Editing a minibinder against a bacterial STAS domain-containing protein

The target is a STAS domain-containing protein from bacteria: MENKNFTLNFKTSGTVTIVEFSGYLAAGVTERLVPEVESRLVQGCRNFLFDFRGVTMLESAAVAGILSTTEKIVDERQGYLAFCNLNDVSQRVLEMVGVFLYAGCFDTAEEAIAEMTD

The starting binder is: DELEEALREIQRRYGDNRVVFRFDDPEAARRVERRLRRIAAADPDRSFFSLRDDDGNPVLVMARRN

This is the structural model for those sequences.
């Protein structure tokens, strides 16, 4: 398994840290996502948007990393997390594990950013 | 095998309203299991199943009633 099967791009829009996921999300996602988010939390970032527009596949190991990161942002650091652009399969998986009890879910990044900045 | 028979019975009962998680990392499995048990305990429409494959690795299932 190679990391080039997926990408993570971190951007900022105002006070929102956007993480753009793309490709086949497997175990390697956790090893990149967790430290990058922790670094931003240490720097004081508290508003995160996970944008799934480019995601084609979501494996169980990646779900574990997303859950760990959700707990760090919301439970440990009292921040806010939202998801956007989820395909039907990814949305069902994340809903089933209860992520949306703790995080927002929007159709588009634009809707999410508008809500998170006001 | 016994795992496949259990998964077929869950599919028969719940249809497409289920998600199956397979793991080769016990720590990842424990994190997902903890959350799924908590959610199922709070939601009567959800059912959680903890199964094992032939190697003893966890296979976790969350399902919802139609």

All structures and effects described here are computed predictions, not measurements, and may not reflect real binding.

In the first candidate, V19->P, predicted engagement of the target wanes sharply. The binder's V19, on its first strand, rests against the target's V93 and M96, and with proline there the binder cannot be placed reliably. Proline lacks a backbone NH, so it probably disturbs the strand as well as this hydrophobic contact.

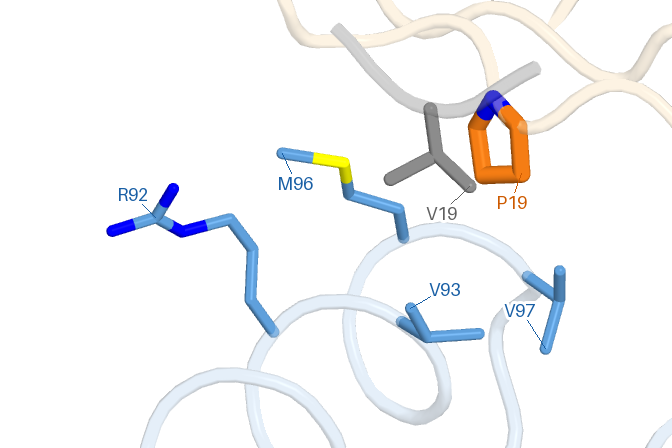
V19->P, with the old side chain in gray, the new one in orange, and target residues R92, V93, M96 and V97 in blue. Each close-up shows one of several predicted models, with close polar atoms joined by dashes; the text counts only contacts that most of the models share.

Making N17->L and R35->E together produces much looser predicted binding than the parent sequence. The binder's loop residue N17 only grazes target M96, whereas R35, on the second helix, meets target L67 and Y102 and forms a salt bridge with E71. No dependable complex emerges. Repulsion between the new glutamate and E71 is plausible, but neither edit is tested alone.

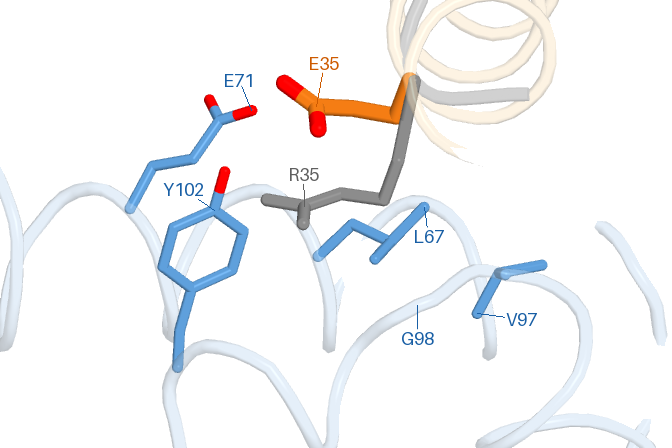
R35->E laid onto the parent sequence's pose, near target L67, E71 and Y102.

Consider F21->L. Relative to the parent sequence, predicted affinity is raised. On the first strand, phenylalanine reaches target S60, V63, V93 and V97, while leucine keeps only S60. Lost contacts do not explain a gain, though a smaller hydrophobic side chain may fit more comfortably. This candidate becomes the parent sequence.

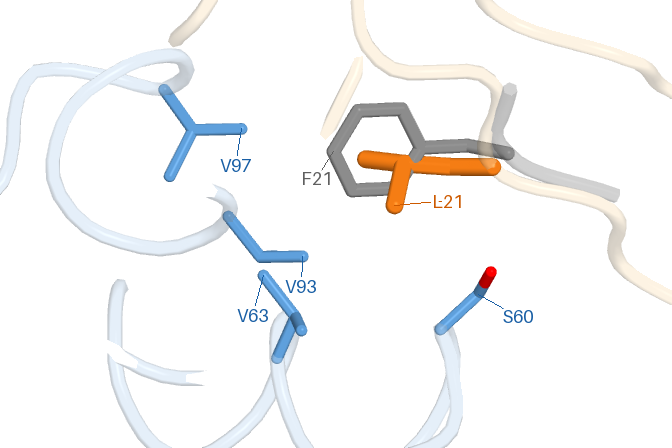
F21->L beside target S60, V63, V93 and V97.

Setting L21->R against the parent sequence gives a large predicted advantage to the parent. Leucine lies against target S60, but the arginine candidate has no clear docking position. A long, charged side chain is probably unwelcome so near the target's hydrophobic valines.

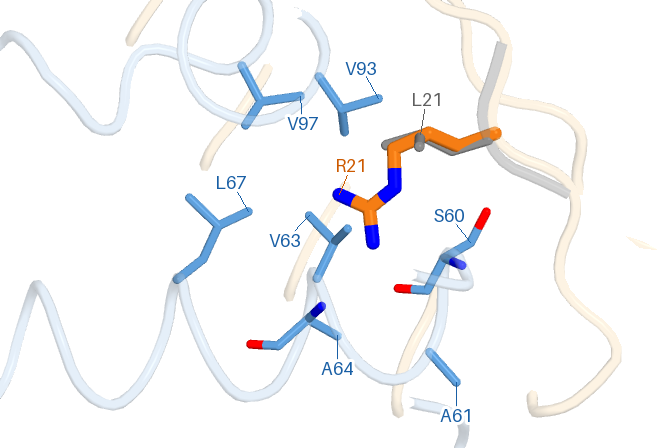
L21->R laid onto the parent sequence's pose, near target S60, V63, V93 and V97.

Once I39->V and M62->F are made, the modelled interaction is severely undermined. Beforehand, I39 on the binder's second helix sits against target G98, and M62 on its third strand brushes target M96. Afterwards, the binder's placement is uncertain. Shortening one side chain could leave a gap and enlarging the other could cause crowding, but the effects cannot be separated.

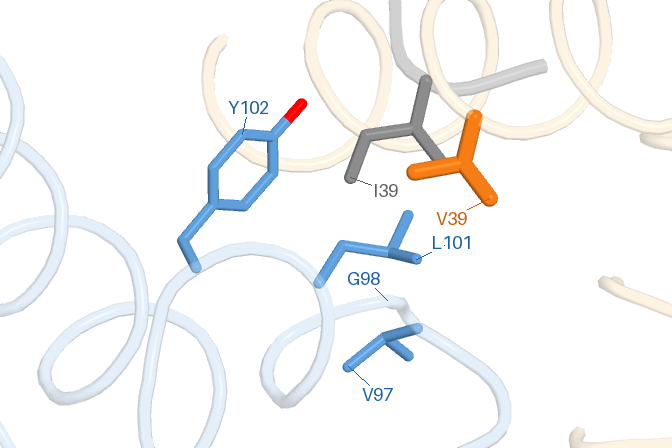
I39->V beside target V97, G98, L101 and Y102.

The L36->A candidate's engagement with the target is expected to fade. Leucine on the second helix contacts target V97, while alanine makes no lasting contact, presumably because it is too short. Binder R46 also loses its hydrogen bond to the backbone of target E95. New contacts from binder R35 to target Y102 and binder I39 to target L101 apparently do not compensate.

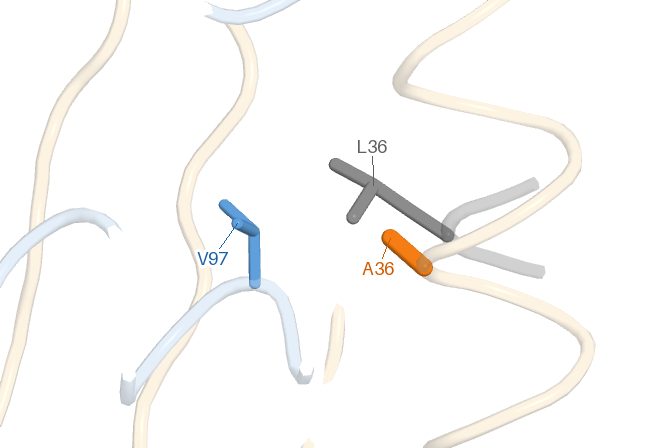
L36->A beside target V97.

With R46->W, predicted engagement drops steeply. From the second strand, arginine forms a salt bridge with target E95 and hydrogen bonds to the backbone of E95 and M96. The tryptophan candidate finds no convincing arrangement on the target, probably because a bulky, neutral ring cannot reproduce that polar network.

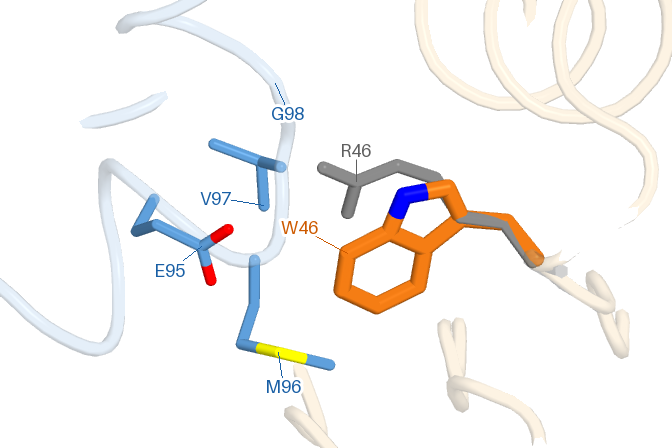
R46->W laid onto the parent sequence's pose, near target E95, M96, V97 and G98.

F23->V, compared with the parent sequence, produces far looser computed binding. This binder loop residue trades its contact with target S60 for one with A64. Meanwhile, binder L21 gains target V63, and binder R35 loses its salt bridge to target E71. These wider changes suggest that the aromatic ring helps set how the whole binder sits.

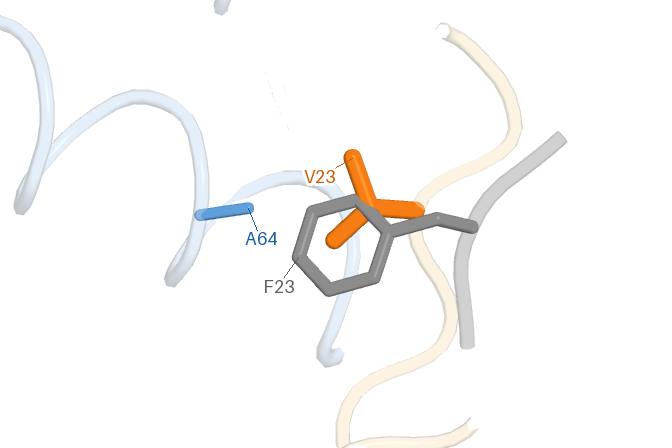
F23->V near target A64, with the old binder laid onto the new pose.

Now take F23->E. Predicted affinity falls far below that of the parent sequence. Where phenylalanine leans on target S60, glutamate leaves the binder without a trustworthy placement. Since a small hydrophobic residue and a charged one both fare badly, the loop seems to need the large ring.

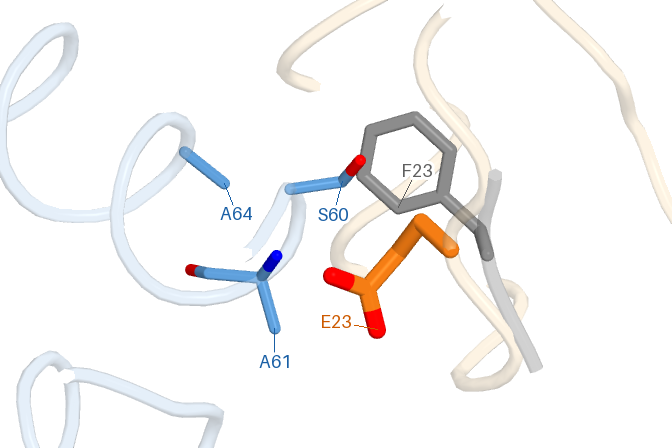
F23->E laid onto the parent sequence's pose, near target S60, A61 and A64.

Between R22->P and the parent sequence, the predicted advantage goes to the candidate. Both residues make a backbone hydrogen bond from the first strand to target S60, so the contacts do not explain the difference. Proline may hold the backbone in a shape suited to that bond. The edit is carried forward.

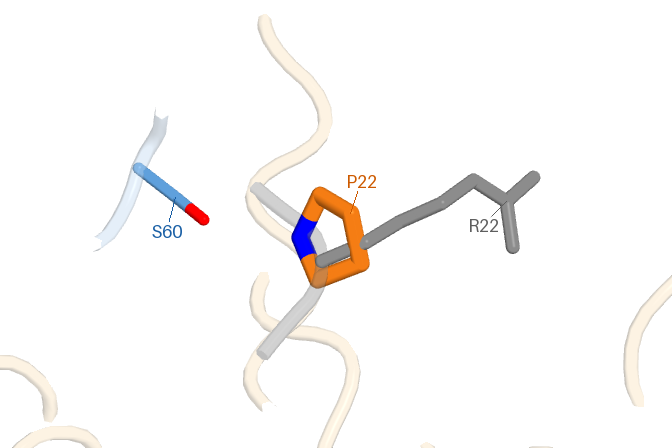
R22->P beside target S60.

Once A28->D is made, the modelled interaction is strengthened. On the second helix, alanine hardly reaches target A64, whereas aspartate settles against it, and binder I39 picks up target L101. No new salt bridge appears, so the benefit may come from extra reach or a small shift of the helix. The parent sequence now includes D28.

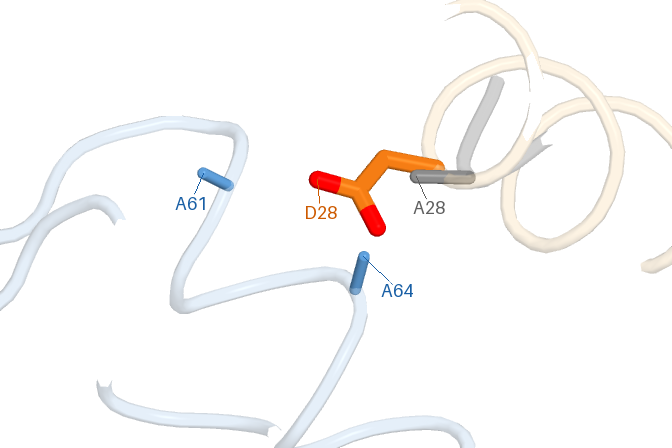
A28->D beside target A61 and A64.

With R18->Y and D28->A together, engagement is expected to remain steady. On the first strand, arginine skims target M96, and tyrosine skims both R92 and M96. Binder position 28 loses target A64 and binder I39 loses target L101, while binder R46 gains a hydrogen bond to the backbone of target E95. Tyrosine may offset the return to alanine, but neither edit is kept.

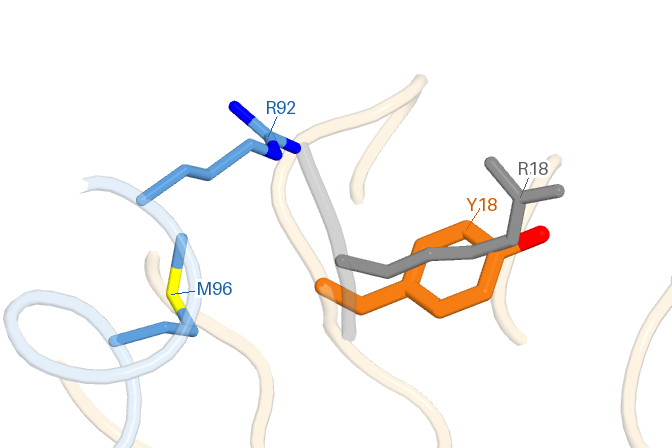
R18->Y beside target R92 and M96.

For the candidate carrying L21->Y and R46->Y, predicted engagement wanes greatly. In the parent sequence, L21 touches target S60, and R46 pairs with target E95 and hydrogen bonds to the backbone of M96. The candidate yields no reliable complex. Either edit could be responsible, since aromatic rings at both positions have already compared poorly with leucine and arginine.

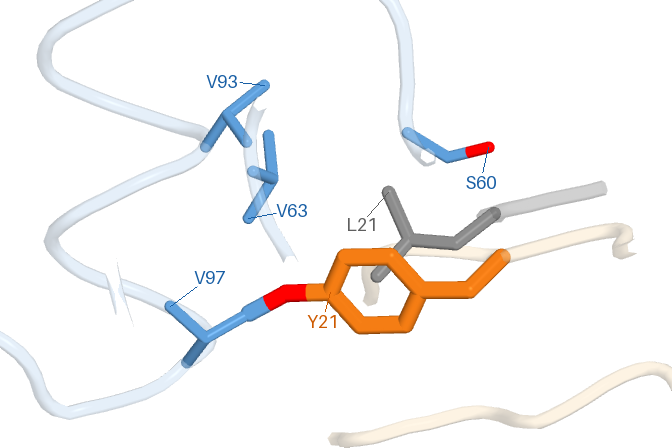
L21->Y beside target S60, V63, V93 and V97.

Combining R35->Q and M62->I produces tighter predicted binding than the parent sequence. Glutamine gives up target E71 and Y102, keeps L67 and hydrogen bonds to the backbone of V97. Isoleucine presses on target M96, which methionine only brushes, and binder I39 gains target V97. A closer fit around this hydrophobic patch may explain the gain, though neither edit can be credited alone. Both are carried forward.

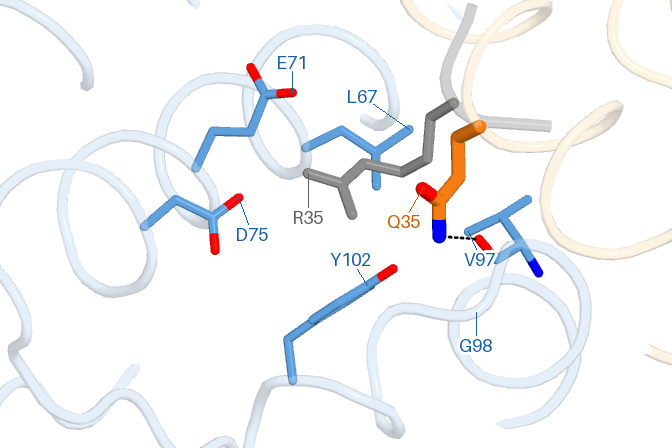
R35->Q beside target L67, E71, V97 and Y102.

Consider V19->I. Relative to the parent sequence, predicted affinity is neither appreciably raised nor lowered. Both side chains are branched, hydrophobic and suited to a strand, and both contact target V93 and M96. The extra carbon seems tolerated without adding anything, and valine stays.

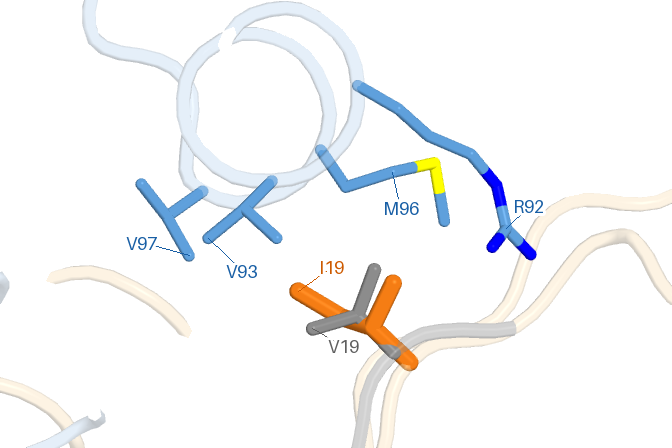
V19->I beside target R92, V93, M96 and V97.

R64->K against the parent sequence is roughly a tie in predicted binding. On the third strand, arginine forms a salt bridge with target E95 and lies along M96, while lysine only grazes M96. That salt bridge therefore seems dispensable, at least while a positive charge remains nearby. Arginine is retained.

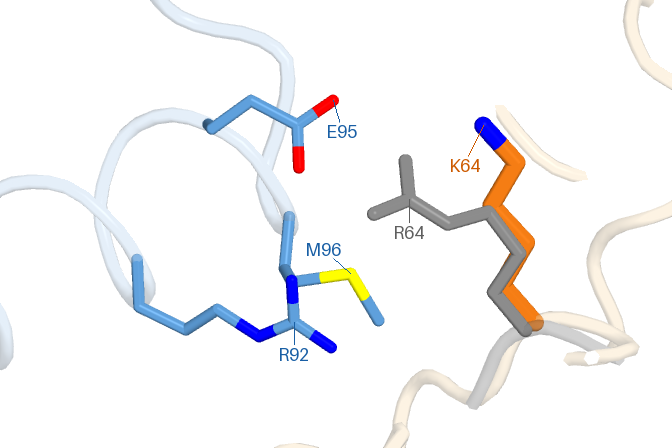
R64->K beside target R92, E95 and M96.

The best design carries F21->L, R22->P, A28->D, R35->Q and M62->I, and is predicted to bind far better than the start, with a confidently modelled interface: DELEEALREIQRRYGDNRVVLPFDDPEDARRVERQLRRIAAADPDRSFFSLRDDDGNPVLVIARRN

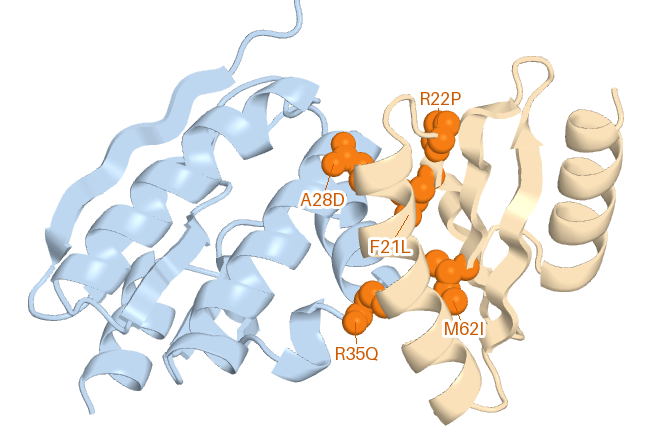
The final complex, with the target in pale blue, the binder in pale orange, and side chains that differ from the start as orange spheres.

The predictions favor a binder that covers the target's V93, M96, V97 and G98 with aliphatic side chains: valine or isoleucine at binder position 19, leucine at 36 and, on less direct evidence, isoleucine at 39 and 62. Around target S60, they favor leucine at binder position 21, proline at 22 and phenylalanine at 23, with aspartate at 28 reaching target A64.

For polar contacts, they favor arginine at binder position 46, beside target E95 and M96, while position 64 accepts arginine or lysine. Glutamine at 35 does well alongside isoleucine at 62, in a design where binder R34 supplies the salt bridge to target E71. The single edits to avoid are proline at 19, arginine at 21, valine or glutamate at 23, alanine at 36 and tryptophan at 46. The predictions also disfavor, as pairs, N17->L with R35->E, I39->V with M62->F, and tyrosines at 21 and 46.